# Substitutions in a minibinder against an Erwiniaceae polyketide cyclase

Target, a polyketide cyclase from Erwiniaceae (possibly one domain of it): MLPCQTVTLTVPRHWLDLYETIWKPECFAKWATGLCTGTLSQEGNYWKTTGPEDSKKIRFTPYNPYGVMDHWITVGSSGREIYMPMRVIANEQGAEIIMVVYQQPFMSDTKFAENVAWVKRDLEQLLHYLTH

Starting minibinder, 89 residues: SKESKGWFDGYDEEIEKAKKILKLAIETGDEELVKIARNLMRKSDEFDRKVLLEESAKVVRKNPSKENLEIAKKFNEKFYKDLVELLKQ

Co-folded model of the target and the binder:
Amino acid sequence: MLPCQTVTLTVPRHWLDLYETIWKPECFAKWATGLCTGTLSQEGNYWKTTGPEDSKKIRFTPYNPYGVMDHWITVGSSGREIYMPMRVIANEQGAEIIMVVYQQPFMSDTKFAENVAWVKRDLEQLLHYLTH
Amino acid sequence: SKESKGWFDGYDEEIEKAKKILKLAIETGDEELVKIARNLMRKSDEFDRKVLLEESAKVVRKNPSKENLEIAKKFNEKFYKDLVELLKQ
């Protein structure tokens, strides 16, 4: 059982409209700058980031009617997939984006806090893009 | 201290540090390193444990002695069966 933190974002947009706007894997490159430093390229069931120092494989939840945006990031040579739960849920006329970030077994508390801060920063960039 | 560059920055470095500790524990027999190595094996998940067991087997194969095998068994005691299977390969 891993330590974790929940990161949330309130968006003034109906949840389904929001989900339809952001669900595609290609859209992650527009806001998740800590995950993607360029475009995502599809390789079978996986997507890859570009760049030697940011080379990651990512598997995404396909389109669904439930607002599920769960994804799995492969880091390092072990083939370990890091689970990234992500959901778009209703909040009356608006929406909530919910993510859980797990502290990986060998990650220090300092590195974990930095990782959570990156996820928060990227979600705030998404909000800014959507509202301006 | 090096500033993080994004999501999961430094994850590979942590795994490589763990592998180096296992290698040094086997090569030196140092009691503190063996204790640290045991704790790393206990906290690892299935995928990370496989990587660390493979490193243990690699180090033992490179210098196969009873001493090195006994040290590797000390910190892989809960997973010693898996270590033996890897050494058969």
């Amino acid at each position: 059982m891993l330590p974790c933190q929940t990161v949330t974002l309130t968006v003034p947009r109906h949840w389904l409209d929001l989900y339809e706007t952001i669900w595609k894997p290609e859209c992650f490159a527009k806001w998740a700058t800590g995950l993607c430093t360029g475009t995502l390229s599809q390789e079978g069931n996986y997507w890859k980031t570009t760049g030697p120092e940011d080379s990651k494989k990512i598997r995404f939840t396909p389109y669904n009617p439930y607002g599920v945006m769960d994804h799995w990031i492969t880091v390092g040579s072990s083939g370990r997939e890091i689970y990234m739960p992500m959901r778009v849920i209703a909040n009356e006329q608006g929406a909530e984006i919910i993510m859980v970030v797990y502290q990986q077994p060998f990650m220090s508390d300092t590195k974990f806090a930095e990782n959570v801060a990156w996820v928060k920063r990227d979600l705030e960039q998404l909000l800014h893009y959507l509202t301006h | 201290s090096k500033e993080s560059k994004g999501w999961f920055d430094g994850y590979d470095e942590e795994i490589e540090k763990a592998k180096k500790i296992l290698k040094l524990a086997i090569e030196t027999g140092d009691e503190e390193l063996v204790k640290i190595a045991r704790n790393l094996m206990r906290k690892s998940d299935e995928f990370d444990r496989k990587v660390l067991l493979e490193e243990s087997a690699k180090v033992v194969r490179k210098n196969p002695s009873k001493e090195n095998l006994e040290i590797a068994k000390k910190f892989n005691e809960k997973f010693y069966k898996d270590l033996v299977e890897l050494l058969k390969q």

In the starting model, a loop near the binder's N-terminus laid Trp7 and Phe8 into a largely hydrophobic part of the target that included Leu35, Ile73, Ile82, Met84 and Trp118. The binder's helices met two target loops, one bearing Val75 to Arg80 and the other Gln104 to Phe106. All structures and binding outcomes here were computed, and none was measured.

## Round 1: E14L and L40F

The binder's Glu14 and Leu40 both rested against target Phe106. Relative to the running best, still the starting design, E14L with L40F made a poorer predicted binder. The variant could not be placed reliably on the target, so its contacts offered no explanation and neither substitution could be singled out.

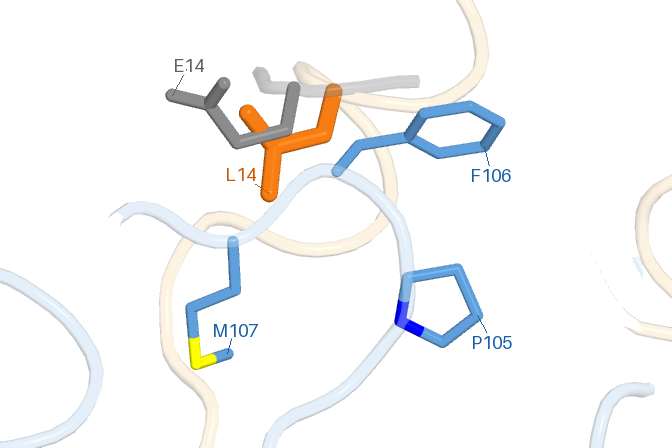
E14L near target Pro105, Phe106 and Met107, with the old side chain gray, the new one orange and the target's residues blue. These views use one predicted model apiece and draw its polar contacts as dashes; the text counts only contacts that most of the models share.

## Round 2: D12N

Binder Asp12 touched target Gly76 and hydrogen-bonded to its backbone. Following D12N, predicted binding was essentially unaltered. Asparagine bonded to the backbone of target Val75 instead, while binder Tyr11 lost its hydrogen bond to target Arg80. A neutral polar group apparently served this loop as well as a charged one.

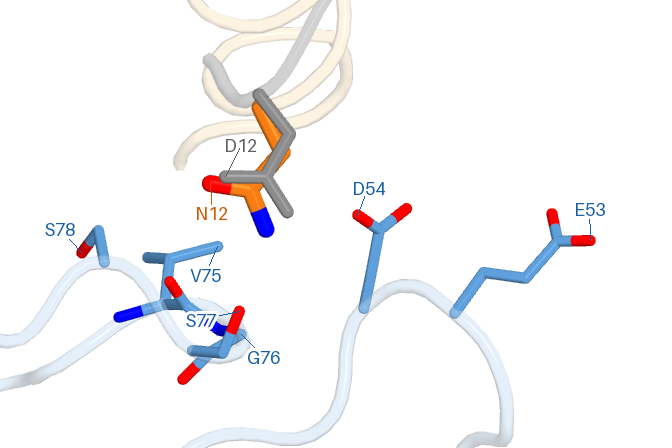
D12N with target Glu53, Asp54 and Val75 to Ser78.

## Round 3: S4E and D45E

Binder Ser4 lay against target Glu114 and hydrogen-bonded to Trp118, and binder Asp45 formed a salt bridge with target Arg80. With S4E and D45E, the binder was expected to bind less tightly. No trustworthy pose emerged. A new negative charge beside target Glu114 may have been unfavorable, but the longer acid at position 45 could also have been responsible.

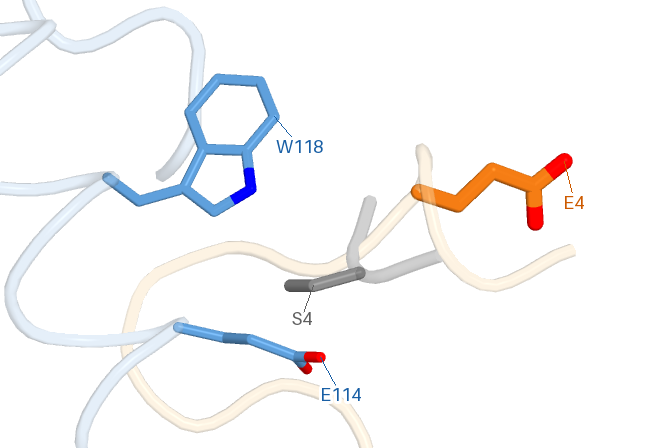
S4E with target Glu114 and Trp118, the variant laid onto the earlier design's pose.

## Round 4: K5R

Binder Lys5 only grazed target Trp118. K5R was flagged as probably making no difference to predicted affinity. Arginine brushed target Glu53 as well as Trp118, and exchanging one long, positive side chain for another at the rim likely changed little.

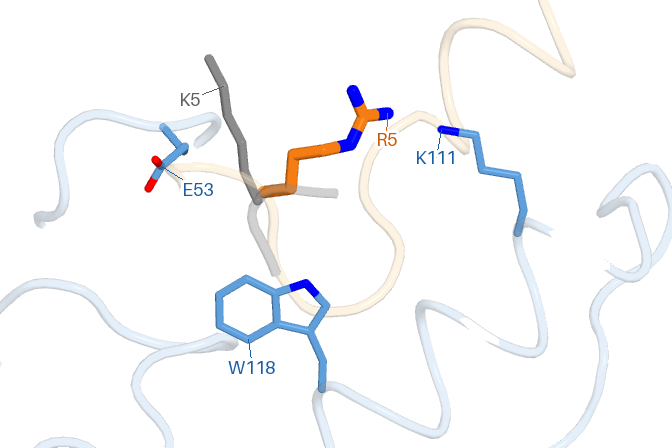
K5R with target Glu53, Lys111 and Trp118.

## Round 5: Y11I

Binder Tyr11, in the first helix, contacted target Val75, Arg80 and Gln104, with a hydrogen bond to Arg80. Y11I had a neutral influence on modelled binding. Isoleucine kept Val75 and Gln104 but gave up Arg80, and binder Phe47 picked up target Ser78. The tyrosine's hydrogen bond seemed dispensable in this design.

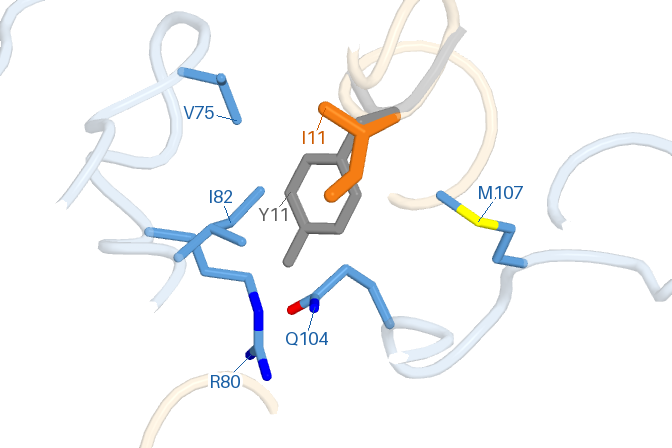
Y11I with target Val75, Arg80, Ile82, Gln104 and Met107.

## Round 6: L86E

Leu86, in the binder's last helix, had no lasting contact with the target. Relative to the running best, L86E gave an equivalent predicted binder. Glutamate also stayed clear of the target, which probably explained the tolerance, although binder Phe8 and Tyr11 gained contacts with target Met107 and Ile82, respectively.

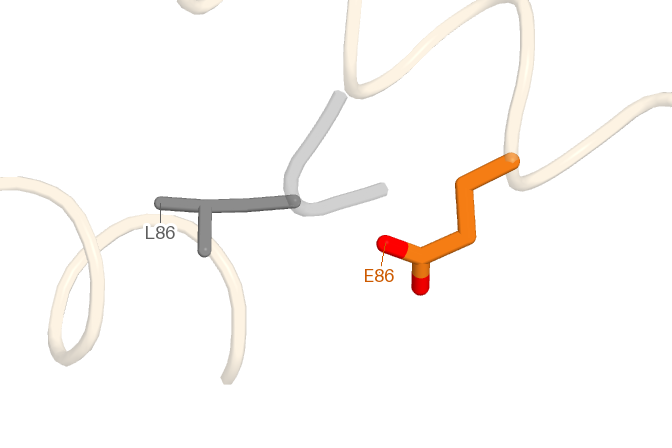
L86E, the old binder laid onto the new pose, with no target residue close enough to draw.

## Round 7: Y11P and L40K

These substitutions replaced binder Tyr11, beside target Val75, Arg80 and Gln104, and binder Leu40, on target Phe106. Following Y11P and L40K, computed binding was about the same. The pose shifted, with Pro11 just reaching target Lys111 and Lys40 making no steady contact. Binder Ser4 and Glu14 lost contacts too, but the binder's Asp9 and Trp7 backbone both engaged target Lys56, perhaps offsetting the losses.

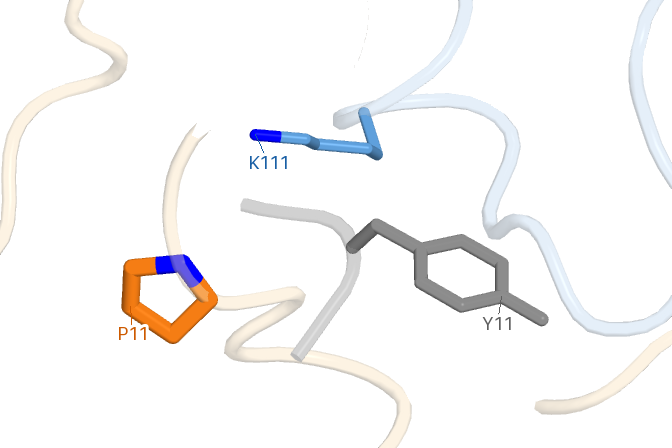
Y11P with target Lys111, the old binder laid onto the new pose.

## Round 8: Y11V

Y11V put a small branched side chain where binder Tyr11 had met target Val75, Arg80 and Gln104. The variant was predicted to bind about as tightly as the running best. Valine only skimmed target Arg80, Ile82 and Met107, while the backbone of binder Lys2 and Ser4 gained hydrogen bonds to target Lys111 and Glu114. Again, the ring appeared replaceable at this stage.

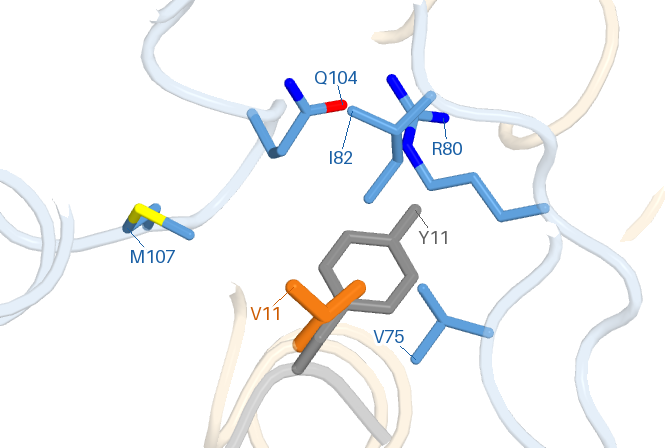
Y11V with target Val75, Arg80, Ile82, Gln104 and Met107.

## Round 9: S56A and K62E

Ser56 and Lys62 sat in the binder's third helix, and neither touched the target steadily. S56A with K62E was flagged for a predicted affinity gain, and the pair became the running best. The new residues also stayed off the target, though binder Phe47, in the same helix, gained contact with target Ser78. That contact had also appeared in the neutral Y11I, so it hardly explained the gain. Alanine's preference for helices or the change in charge may have helped indirectly.

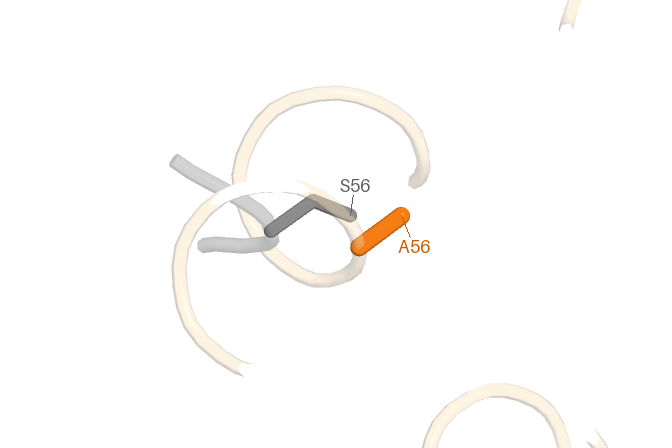
S56A, with no target residue close enough to draw.

## Round 10: D48G

Binder Asp48, also in the third helix, formed a salt bridge with target Arg80 and pressed against Pro105 and Phe106. D48G strongly favored modelled binding and was carried forward into the running best.

Glycine made only slight contact with target Pro105 and Phe106. Binder Tyr11, however, now lay against Pro105 and hydrogen-bonded to its backbone, and binder Phe8 reached target Gln104, while binder Glu14 left Phe106. Removing the side chain plausibly let this target loop settle closer and spared a carboxylate from sitting against nonpolar rings. Binder Asp45 remained to pair with target Arg80.

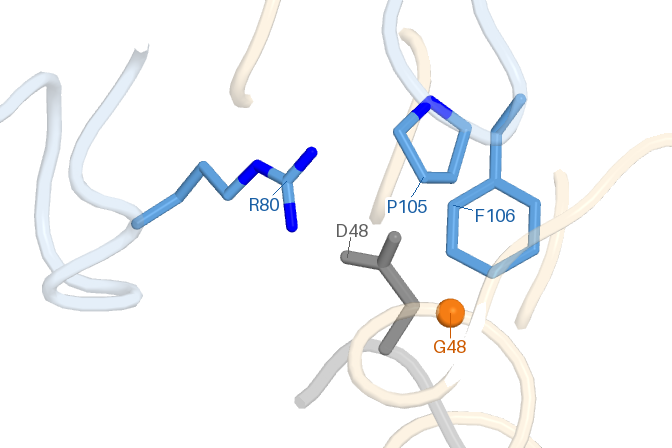
D48G with target Arg80, Pro105 and Phe106.

## Round 11: Y11S

Binder Tyr11 now touched target Val75, Arg80, Gln104, Pro105 and Met107, and bonded to the Pro105 backbone. Relative to the running best, Y11S made a poorer predicted binder. Serine scarcely reached Val75, and binder Glu14 lost its contact with target Met107 and its bond to the Ser108 backbone. Tyrosine may have become more valuable after D48G, or serine may have been too small and polar where isoleucine and valine had sufficed.

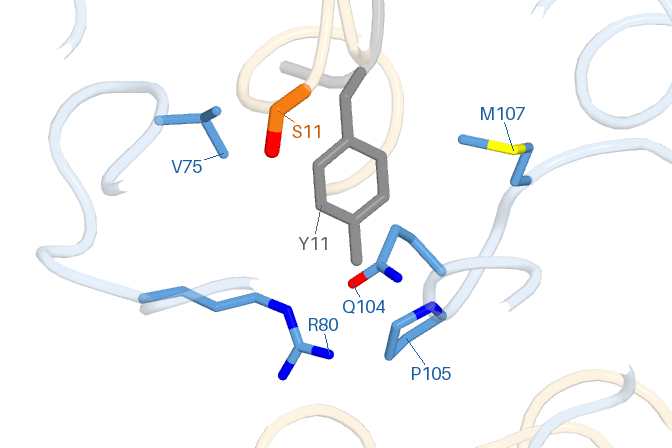
Y11S with target Val75, Arg80, Gln104, Pro105 and Met107.

## Round 12: W7Y and A18I

Binder Trp7 nestled among target Trp31, Gly34, Leu35, Ile73, Met84, Met99, Trp118 and Val119, with hydrogen bonds to Asp122 and the Gly34 backbone. Binder Ala18 touched target Phe106. Following W7Y and A18I, predicted binding was sharply reduced.

Tyrosine kept the hydrogen bonds but lost target Trp31, Ile73 and Met99, suggesting that a single ring underfilled the pocket. Ile18 stayed on target Phe106 while binder Ile15 lost it, so crowding there could also have contributed.

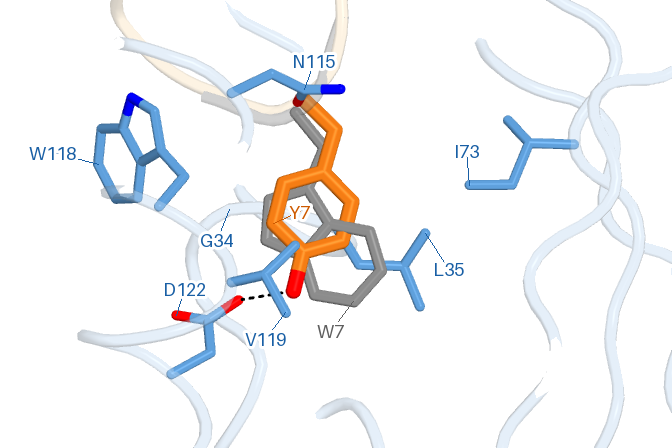
W7Y with target Gly34, Leu35, Ile73, Asn115, Trp118, Val119 and Asp122.

## Round 13: F47H

Binder Phe47 lay against target Ser78 and Arg80. With F47H, the binder was expected to bind less tightly. Histidine kept only Arg80, and binder Tyr11 lost its hold on target Arg80 and Pro105. The larger, less polar phenyl ring probably covered this loop better and helped keep the tyrosine in place.

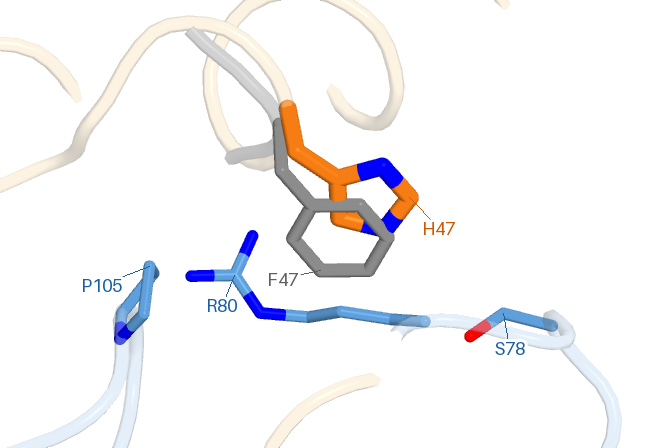
F47H with target Ser78, Arg80 and Pro105.

## Round 14: E14D and K43R

Binder Glu14 contacted target Met107 and Lys111 and hydrogen-bonded to Ser108, while binder Lys43 grazed target Pro105. E14D with K43R was flagged as leaving predicted affinity about level. Asp14 exchanged the Ser108 bonds for a salt bridge with Lys111, and Arg43 bonded to target Gln103 and paired with Asp109. The new salt bridges brought no net gain, perhaps because they were exposed to water and came at the cost of other contacts.

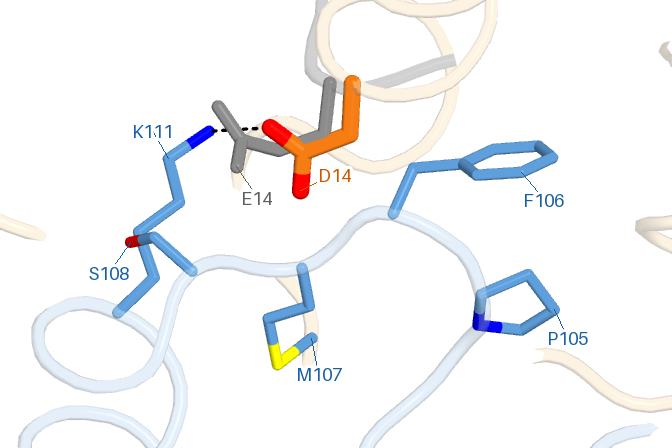
E14D with target Pro105, Phe106, Met107, Ser108 and Lys111.

## Round 15: F8T

Binder Phe8 sat among target Val75, Ile82, Met84, Gln104 and Asn115, its backbone hydrogen-bonded to Asn115. F8T strongly disfavored modelled binding. Threonine retained only Ile82, and binder Trp7 lost target Ile73. The short, polar side chain likely left much of this hydrophobic hollow empty.

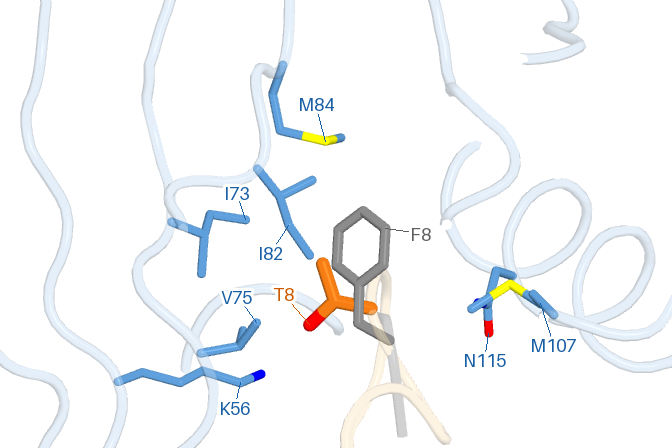
F8T with target Lys56, Ile73, Val75, Ile82, Met84, Met107 and Asn115.

## Round 16: K2Y and G48A

Binder Lys2 hydrogen-bonded through its backbone to target Lys111, and binder Gly48 lightly touched target Pro105 and Phe106. Relative to the running best, K2Y with G48A gave a poorer predicted binder. Tyr2 kept the backbone bond and Ala48 sat against both loop residues, but binder Ser4 lost target Glu114 and Trp118. Even a methyl group at position 48 may have held the target loop away, although Tyr2 could equally have disturbed nearby Ser4.

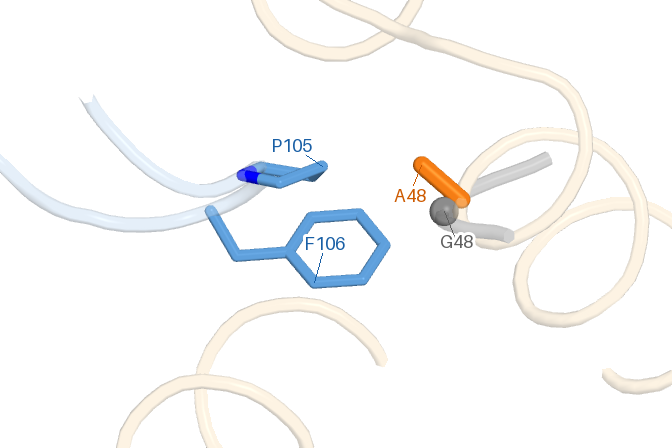
G48A with target Pro105 and Phe106.

## Round 17: F8L and K43V

Binder Phe8 filled the hollow by target Val75, Ile82 and Met84, and binder Lys43 brushed target Pro105. Following F8L and K43V, computed binding was reduced. Leucine touched target Ile73, Val75 and Ile82 and kept the backbone bond to Asn115, but lost Met84 and Gln104. Val43 made no steady contact, and binder Asp9 came close to the like-charged target Glu53. Leucine may have been only a partial substitute for the ring, though its effect could not be separated from that of K43V.

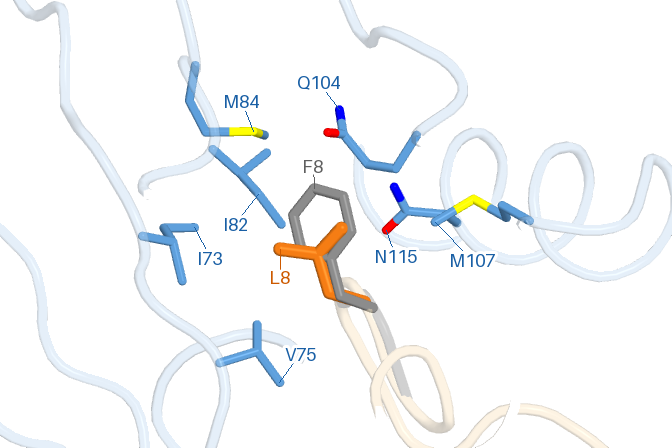
F8L with target Ile73, Val75, Ile82, Met84, Gln104, Met107 and Asn115.

## Round 18: F8Y

F8Y added a hydroxyl to binder Phe8, which touched target Val75, Ile82, Met84, Gln104 and Asn115. The variant was predicted to bind far less tightly. Tyrosine kept the three hydrophobic neighbors, but the pose shifted, the backbone bond to Asn115 disappeared, and binder Ser4 lost target Glu114 and Trp118. The hollow probably had neither room nor a polar partner for the hydroxyl.

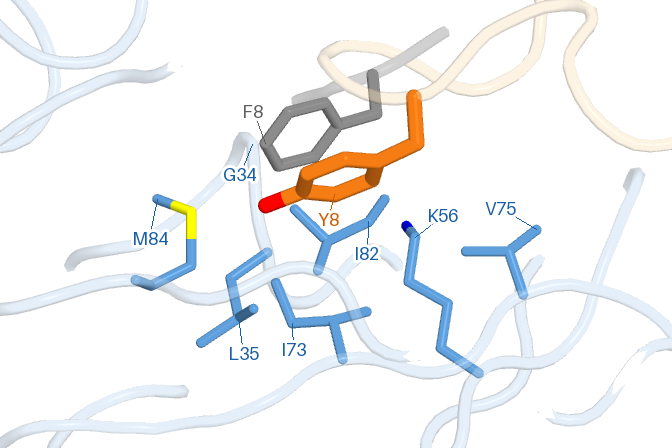
F8Y with target Gly34, Leu35, Lys56, Ile73, Val75, Ile82 and Met84.

## The resulting design

The best design overall came from round 10 and carried D48G, S56A and K62E. It was predicted to bind far better than the starting design, with a confidently modelled interface.

Its sequence: SKESKGWFDGYDEEIEKAKKILKLAIETGDEELVKIARNLMRKSDEFGRKVLLEEAAKVVRENPSKENLEIAKKFNEKFYKDLVELLKQ

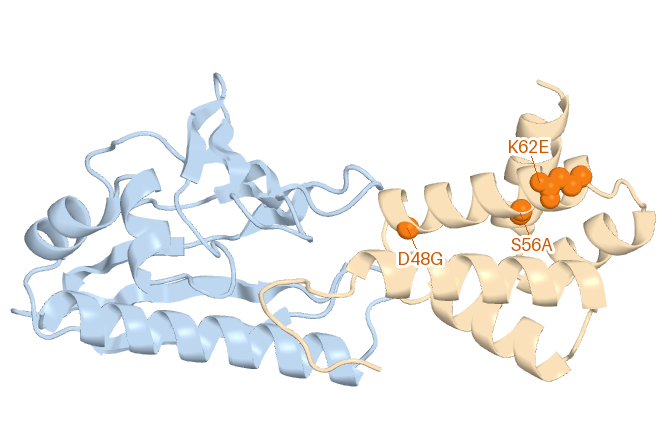
The whole final complex, with the target pale blue, the binder pale orange and the side chains that differ from the start as orange spheres.

## What this target wants from a binder

The predictions favored two aromatic anchors in the binder's N-terminal loop. Tryptophan at position 7 filled the pocket lined by target Trp31, Ile73, Met99 and Trp118 and bonded to Asp122, although its only replacement came with a second substitution. Phenylalanine at position 8 suited the hollow by target Val75, Ile82 and Met84, and every variant with a smaller or hydroxylated side chain there fared worse.

Against target Pro105 and Phe106, the models favored glycine at binder position 48, even at the price of a salt bridge, with nonpolar Ile15, Ala18, Leu40, Val51 and Leu52 around Phe106. With that glycine present, tyrosine outdid serine at position 11, and phenylalanine outdid histidine at position 47. Binder Ser4 by target Trp118 and Asp45 by target Arg80 were best left alone, on the limited evidence of one paired change. Ala56 and Glu62 helped as a pair from outside the interface.

Conservative polar swaps at binder positions 5, 12, 14 and 43 were tolerated without predicted gain. The changes to avoid were shrinking the anchors, putting a hydroxyl into the Phe8 hollow and, probably, restoring a side chain at position 48.